# Side-chain swaps in a minibinder against a Bacillus glycosyl transferase

Target, a Bacillus glycosyl transferase or one domain of it: MKKALYINIGGEGHLNPTLGLVHDLVQRGDNIVYYSSNDFEEKIKKAGAQFRPINQEAQRELSETMNLMTSHPQEYLLHFLHAMERITDSIFEETSKETYDYILYDAQSLPGKWVAYFYGNHN

Starting binder, 91 residues: MSDDDRRRLTFRLAPSLDGGGYVAAWYDADDEDAAERAAPADITLDDLDRFLDLLADNDPEGLADFLDELAERADPDPPYSPAVIEGVVYL

A model of the two together, with the target as the first chain:
């Protein structure tokens, strides 16, 4: 039996493909801890994973600045990077003291890549 | 006590757009030459099950053999699915 971490901060279009893999892993006996938005909690639990929410303030920052993406893209980028850092720090703070056999994430997820990097260095 | 450099094996999976399979690539994130050898390959559900077993069993030699088999089957066509899953295993 293995324990794994899944990190997904993308929108709904990224979620559904991940749930197929997560379901397969859970059916093989793996325990999946899945970090994502609260909007997806029920779908994640239905796939058999243990849901954990990503940082709520970072989610609000992304939501409140979404309109800047086209009008003020440089300002949006600063908010985006700040939110990614907060999500990363929050997840790593919880997971760095836990044991995981492998870490999964959407390939375009900065927090996923960063947590996997820091986890390997710390453990 | 550390066994020094725990190696990190990076892998990517995407669901096949034709259904019933995956497009997969594996490589060492710290070794660019290994990534070239692990070029994408179509895999069956049986290959995926074997991969998942190797992950579940913590079998680094079996993972290395799996990578060698994929390298023999590699197709230069890139993965087609936009929903790419990436993962890291600590060897």
């Amino acid at each position: 039996m293995k324990k794994a971490l899944y990190i997904n901060i993308g929108g709904e279009g990224h979620l559904n493909p991940t749930l197929g893999l997560v379901h397969d892993l859970v059916q093989r006996g793996d325990n999946i801890v899945y970090y994502s938005s609260n909007d997806f909690e029920e779908k994640i639990k239905k796939a058999g994973a243990q849901f954990r929410p990503i940082n709520q303030e970072a989610q609000r920052e992304l939501s409140e600045t979404m309109n800047l993406m086209t009008s003020h893209p440089q300002e949006y980028l600063l908010h985006f990077l700040h939110a990614m850092e907060r999500i990363t720090d929050s997840i790593f703070e919880e997971t760095s003291k836990e044991t995981y056999d492998y870490i999964l994430y959407d390939a375009q997820s900065l927090p996923g890549k960063w947590v996997a990097y820091f986890y390997g260095n710390h453990n | 006590m550390s066994d020094d450099d725990r190696r990190r094996l990076t892998f990517r999976l995407a669901p096949s757009l034709d259904g019933g399979g995956y497009v997969a690539a594996w490589y060492d994130a710290d070794d660019e030459d290994a990534a070239e050898r692990a070029a994408p390959a179509d895999i069956t559900l049986d290959d995926l099950d074997r991969f998942l077993d190797l992950l579940a069993d913590n079998d680094p030699e079996g993972l290395a053999d799996f990578l060698d088999e994929l390298a023999e089957r590699a197709d230069p066509d890139p993965p087609y699915s936009p929903a790419v899953i990436e993962g890291v295993v600590y060897l």

The site on the target combined strand residues (Lys2, Tyr6 and Tyr102 to Asp106) with helical surfaces running from Gly13 to Arg28 and from Lys113 to Asn121. The starting binder's fourth strand and preceding loop paired with the target backbone at Ile103, Tyr105 and Ala107. Its second helix met target Arg28, while its first strand lay against target Leu21, Leu104 and Tyr117.

All structures and effects on binding were computed, with outcomes judged from a prediction model's assessment of the interface and nothing measured. Each mutant was built on and compared with the reference, the best design so far, initially the starting binder.

## D49N+D53A+I85V

D49N+D53A+I85V came out behind in the prediction. Binder Asp49 had formed a salt bridge with target Arg28, which Asp53 grazed, and Ile85 had rested on target Tyr6 and Leu21. The swaps removed negative charge near the arginine and shortened a hydrophobic side chain. No reliable pose emerged to show which change mattered.

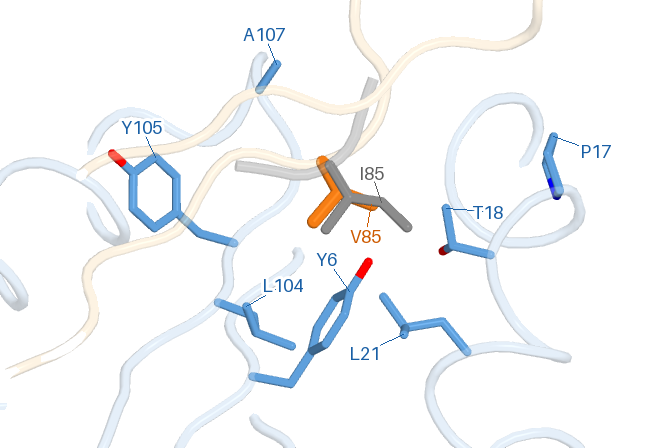
I85V near target Tyr6, Leu21 and Leu104, with the old side chain gray, the new one orange and target residues blue. In every panel, a dashed line is a polar contact in that particular model; a bond that most other predictions lack is treated as absent in the text.

## P15R+A24L+N58A

Predicted binding was weaker for P15R+A24L+N58A, and its placement was uncertain. Binder Pro15, in the first strand, had only brushed target Pro17, while Ala24 and Asn58 had no lasting target partners. These sparse contacts did not explain the result.

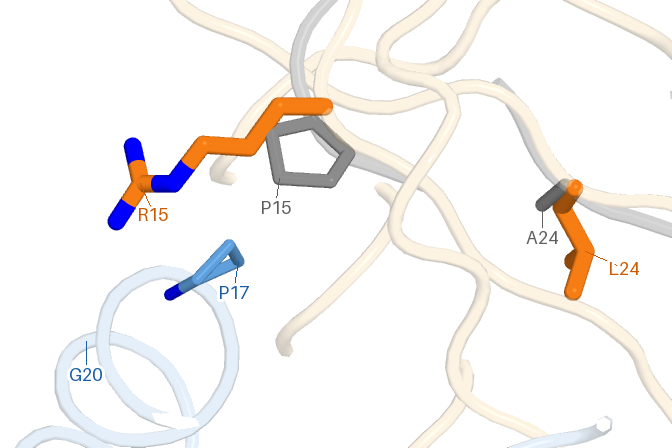
P15R and A24L, with target Pro17 and Gly20.

## F11D+L52G+Y90Q

F11D+L52G+Y90Q underperformed in silico and could not be placed reliably. Binder Phe11 had leaned on target Leu104, and Leu52 on target Arg28. Binder Tyr90 had covered target Ile103, Tyr119 and Gly120 and hydrogen-bonded to the Ala116 backbone. Every swap removed nonpolar surface, a plausible shared cause.

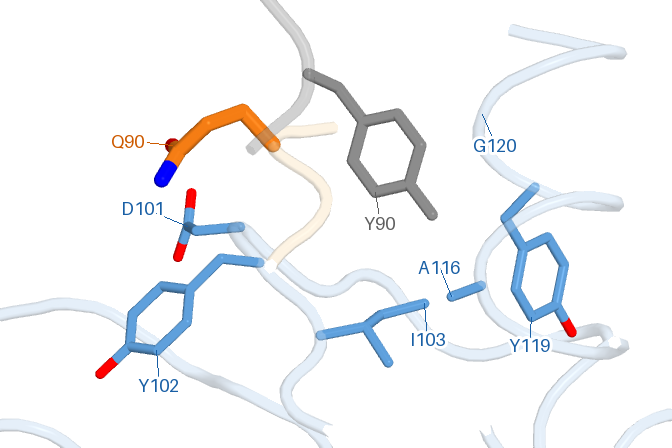
Y90Q near target Ile103, Ala116, Tyr119 and Gly120.

## Y22F+L48A+E86P

Y22F+L48A+E86P scored below the reference, with no dependable pose. Binder Glu86 had paired its backbone with target Tyr105 and formed a salt bridge with Lys113. Proline lacks both the amide hydrogen and the charge, so it probably suited this strand poorly. Binder Tyr22 had only skimmed target Asp24, and Leu48 had no steady target contact.

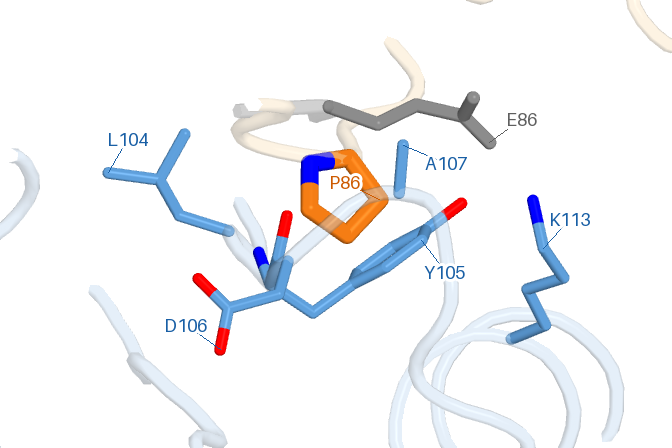
E86P laid onto the reference pose, beside target Tyr105, Ala107 and Lys113.

## R8E+L55N+G87N

R8E+L55N+G87N was predicted to bind worse, and its position was unresolved. The swaps reversed the charge of binder Arg8, which had lain against target Tyr117, and made Leu55, a helix residue with no steady target partner, polar. Binder Gly87 had sat just within reach of target Ile103 and Leu104, nonpolar neighbours that may have disfavored an amide.

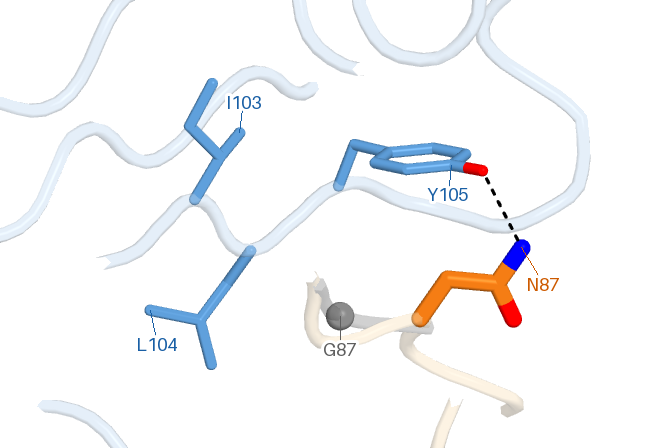
G87N beside target Ile103, Leu104 and Tyr105.

## A83S+I85V+G87V

A83S+I85V+G87V came out far ahead in the prediction and became the reference. Binder Val85 kept the isoleucine's contacts with target Tyr6 and Leu21 and added Leu104. Binder Val87 lightly touched target Tyr105 as well as Ile103 and Leu104, and Ser83 now grazed target Ala107. Valine favors strands, so replacing a flexible glycine may have steadied the binder's pairing edge.

Elsewhere, binder Ala56 settled against target Lys2 and Asp101, and Asp57 gained a salt bridge with that lysine. Binder Phe11 left target Leu104, Glu86 lost its bridge to target Lys113, and Val88 lost its backbone bond to target Ile103. No single swap could be credited, and I85V had also appeared in the first, losing mutant.

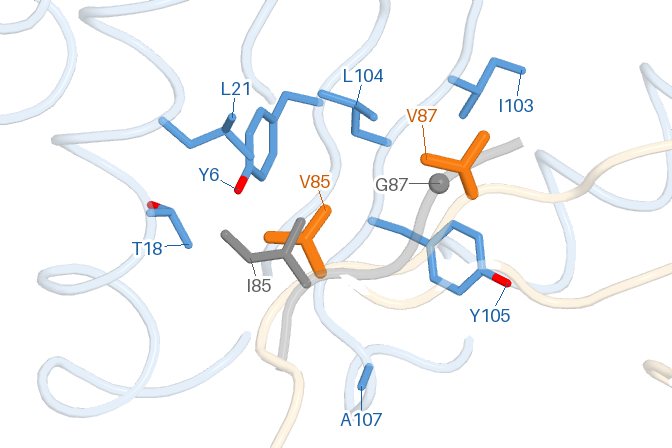
I85V and G87V among target Tyr6, Leu21, Ile103, Leu104 and Tyr105.

## D49A+S81D+V88L

D49A+S81D+V88L outperformed the reference in silico and replaced it, keeping the previous three swaps. Binder Ala49 gave up the salt bridge with target Arg28 but nestled against it and retained a backbone hydrogen bond. In the loop, binder Asp81 reached target Pro17, where serine had made no steady contact. Binder Leu88 added target Ala116 to valine's partners, Tyr105 and Tyr117, perhaps filling that nonpolar patch better.

The gain came despite binder Leu52 leaving target Arg28, Val85 leaving target Leu21, and Tyr90 losing a hydrogen bond to target Asn121.

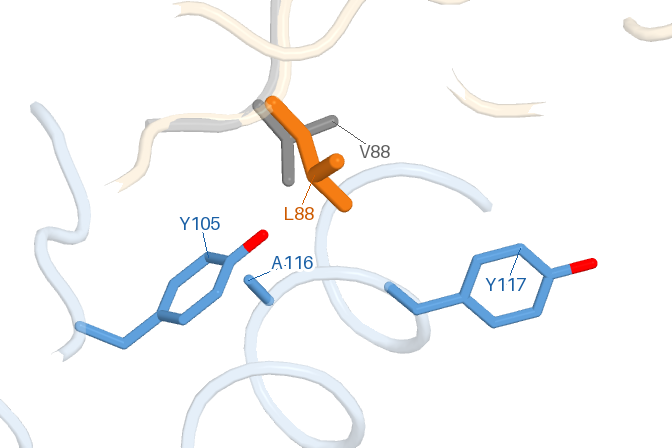
V88L with target Tyr105, Ala116 and Tyr117.

## R6N+Y22E+S83I

Predicted binding was much weaker with R6N+Y22E+S83I, and no trustworthy pose was found. In the reference, binder Arg6 and Ser83 had hydrogen-bonded to the target backbone at Gly120 and Gly13, respectively. Asparagine has less reach, and isoleucine has no hydroxyl. Binder Tyr22 had touched target Leu21 and hydrogen-bonded to Asp24, which a glutamate would probably repel.

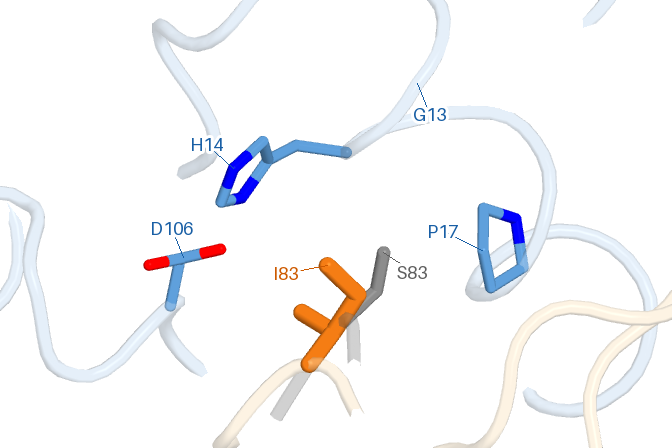
S83I near target Gly13, His14 and Pro17.

## L52Y+V85K+L88I

L52Y+V85K+L88I scored far below the reference and had no settled position. Binder Val85 had sat against target Tyr6 and Leu104, where burying a lysine's charge would likely be costly. The other swaps enlarged binder Leu52 beside target Tyr102 and moved the branch point of Leu88, which had fitted against target Tyr105, Ala116 and Tyr117.

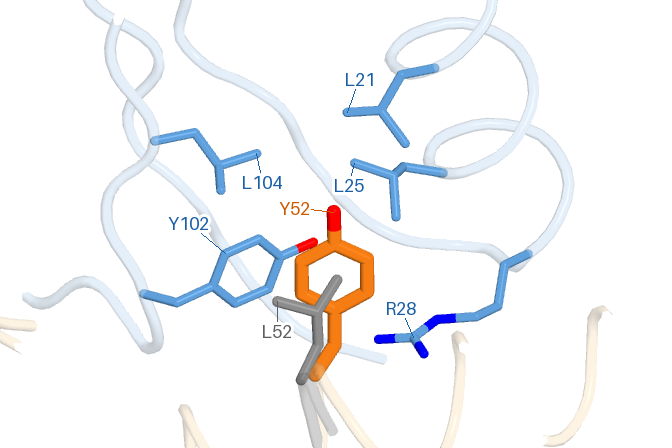
L52Y near target Leu25, Arg28, Tyr102 and Leu104.

## L13W+A49W+A56D

L13W+A49W+A56D fell well behind in the prediction, without a reliable pose. Tryptophans replaced binder Leu13 against target Leu21 and Ala49 against target Arg28, possibly crowding both spots. Binder Ala56 had touched target Lys2 and Asp101, so an aspartate there could have met repulsion as well as attraction.

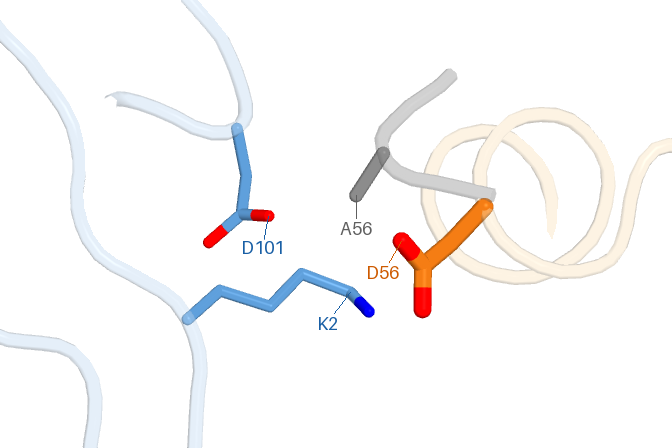
A56D beside target Lys2 and Asp101.

## D3A+P15I+Y22L

D3A+P15I+Y22L was predicted to bind much worse. Binder Ile15 lay against target Pro17, Thr18 and Leu21, where proline had only brushed Pro17. However, binder Leu22 kept neither of tyrosine's partners, target Leu21 and Asp24, and Ala3 lost a faint contact with target Asn121. Binder Arg6, Leu13 and Asp81 also let go of target Gly120, Leu21 and Pro17, respectively. The new packing apparently could not offset these losses.

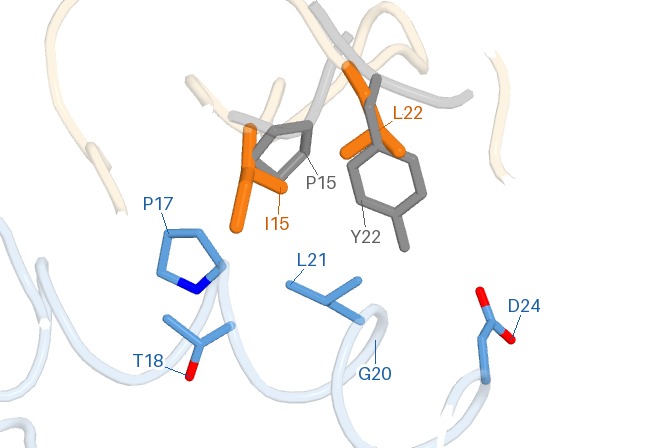
P15I and Y22L with target Pro17, Thr18, Leu21 and Asp24.

## R6Y+L45Y+V87P

R6Y+L45Y+V87P underperformed by a wide margin in silico, and its placement was unclear. Binder Val87 had only skimmed target Ile103 to Tyr105, but a proline there could have distorted the pairing strand. The tyrosines replaced binder Arg6, a hydrogen-bond donor to target Gly120, and Leu45, which had rested on target Asp24.

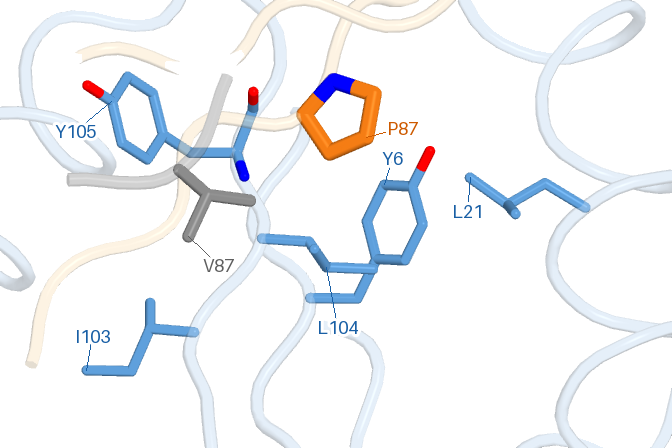
V87P laid onto the reference pose, near target Ile103, Leu104 and Tyr105.

## L13V+A56H+V85D

L13V+A56H+V85D scored far below the reference, and the binder shifted. Its Asp85 left valine's partners, target Tyr6 and Leu104, and paired with the Ala107 backbone, suggesting that the charge was avoiding the nonpolar patch. Binder Val13 only grazed target Leu21 and Leu104, and His56 kept target Lys2 but lost Asp101.

Binder Asp53 replaced Asp57 in bridging to target Lys2, while Val84 reached target Pro17 and Glu86 hydrogen-bonded to target Tyr6. Binder Arg6 and Arg8 lost target Gly120 and Tyr117.

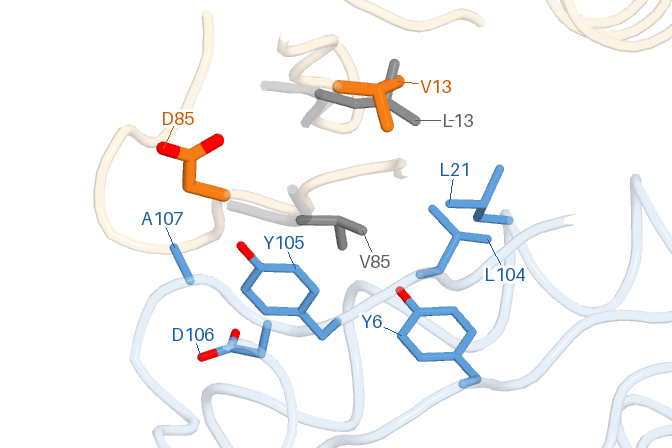
V85D and L13V with target Tyr6, Leu21, Leu104 and Ala107.

## N58T+E86D+Y90W

For N58T+E86D+Y90W, predicted binding was far weaker and the pose indeterminate. Binder Glu86 had lain along target Tyr105 and Ala107, hydrogen-bonding to the tyrosine beyond their backbone pairing. Aspartate keeps the charge but is shorter and less suited to strands, which may have mattered. Tryptophan added bulk where binder Tyr90 had met target Gly120, and Asn58 had no steady target contact to lose.

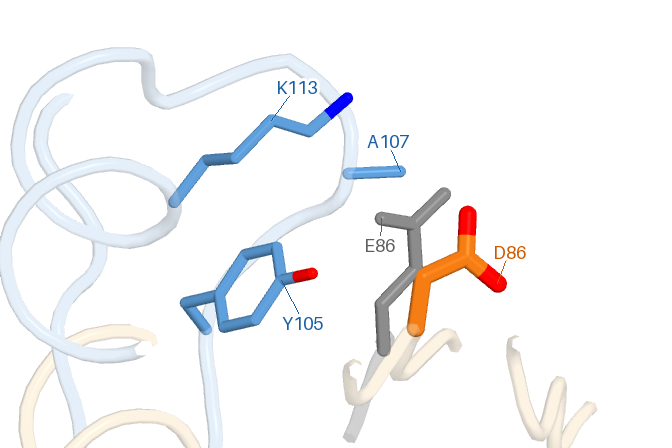
E86D laid onto the reference pose, with target Tyr105, Ala107 and Lys113.

## R6K+Y22R+L45E

R6K+Y22R+L45E came out behind in the prediction. Binder Arg22 kept tyrosine's contact with target Leu21 and turned its hydrogen bond with Asp24 into a salt bridge. Yet binder Glu45 put a like charge beside that same aspartate, where leucine had rested, and Lys6 lost arginine's bond to target Gly120. These costs may have outweighed the bridge. Binder Leu52 also took over from Ala49 in packing against target Arg28.

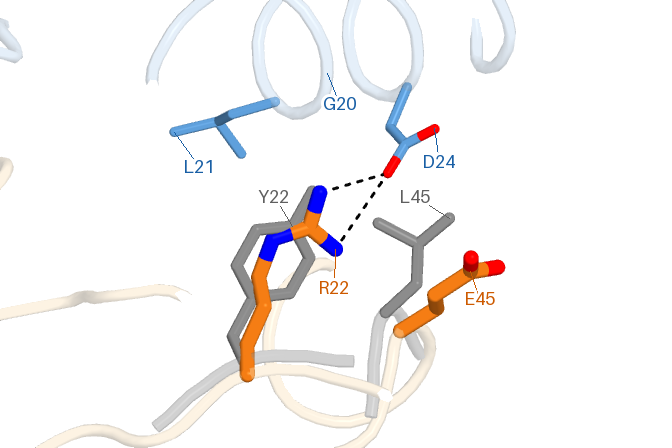
Y22R and L45E near target Gly20, Leu21 and Asp24.

## Y22L+A49Q+E86N

Y22L+A49Q+E86N was predicted to bind far worse and yielded no dependable pose. Leucine again removed the hydroxyl that binder Tyr22 had offered target Asp24. Glutamine lengthened binder Ala49 beside target Arg28, while asparagine shortened and neutralized Glu86 beside target Tyr105. Any of these could have disturbed the fit.

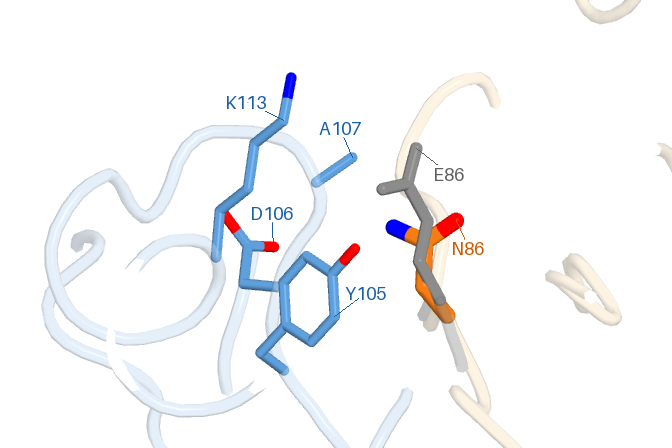
E86N with target Tyr105, Ala107 and Lys113.

## L45P+L52K+D81N

L45P+L52K+D81N scored well below the reference and could not be positioned with confidence. Proline may have disrupted the binder's second helix where Leu45 had met target Asp24. Lysine replaced binder Leu52 against target Tyr102, bringing positive charge toward target Arg28. The milder swap neutralized binder Asp81 beside target Pro17.

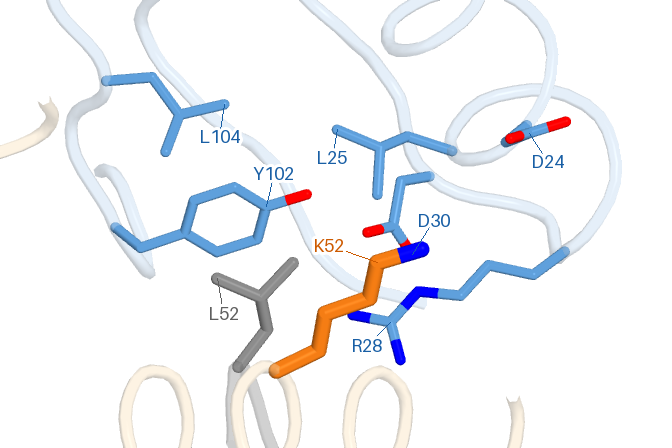
L52K laid onto the reference pose, near target Asp24, Arg28 and Tyr102.

## The final design and what the target favors

The best design carried D49A+S81D+A83S+I85V+G87V+V88L. It was predicted to bind far better than the start, with a confidently modelled interface.

Final binder: MSDDDRRRLTFRLAPSLDGGGYVAAWYDADDEDAAERAAPADITLDDLARFLDLLADNDPEGLADFLDELAERADPDPPYDPSVVEVLVYL

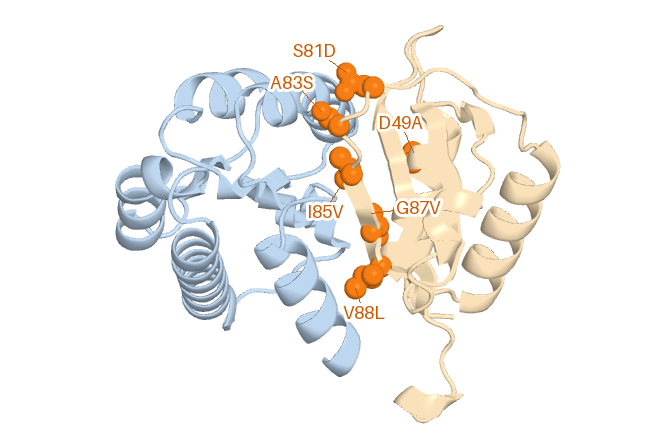
The whole final complex, with the target pale blue, the binder pale orange and side chains differing from the start as orange spheres.

Because swaps always came in groups, preferences at single positions remained inferences. The predictions favored a regular binder strand whose backbone, at Val84 and Glu86, paired with target Ala107 and Tyr105. Along it they favored valine at 85 against target Tyr6 and Leu104, glutamate at 86, valine at 87, and leucine at 88 against target Tyr105, Ala116 and Tyr117. In the preceding loop, binder Asp81 and Ser83 met target Pro17, with the serine bonding to target Gly13.

On the binder's second helix, the predictions favored small side chains at 49 and 56, leucines at 45, 52 and 55 against target Asp24 and Tyr102, and aspartates at 53 and 57 opposite target Arg28 and Lys2. Binder Arg6 and Tyr22 supplied hydrogen bonds to target Gly120 and Asp24, while Arg8, Leu13 and Tyr90 covered target Tyr117, Leu21 and Gly120.

The losing mutants argued against proline in the binder's pairing strand or second helix, charge at 85, a shorter side chain at 86, bulk at 49, and acidic residues facing target Asp24.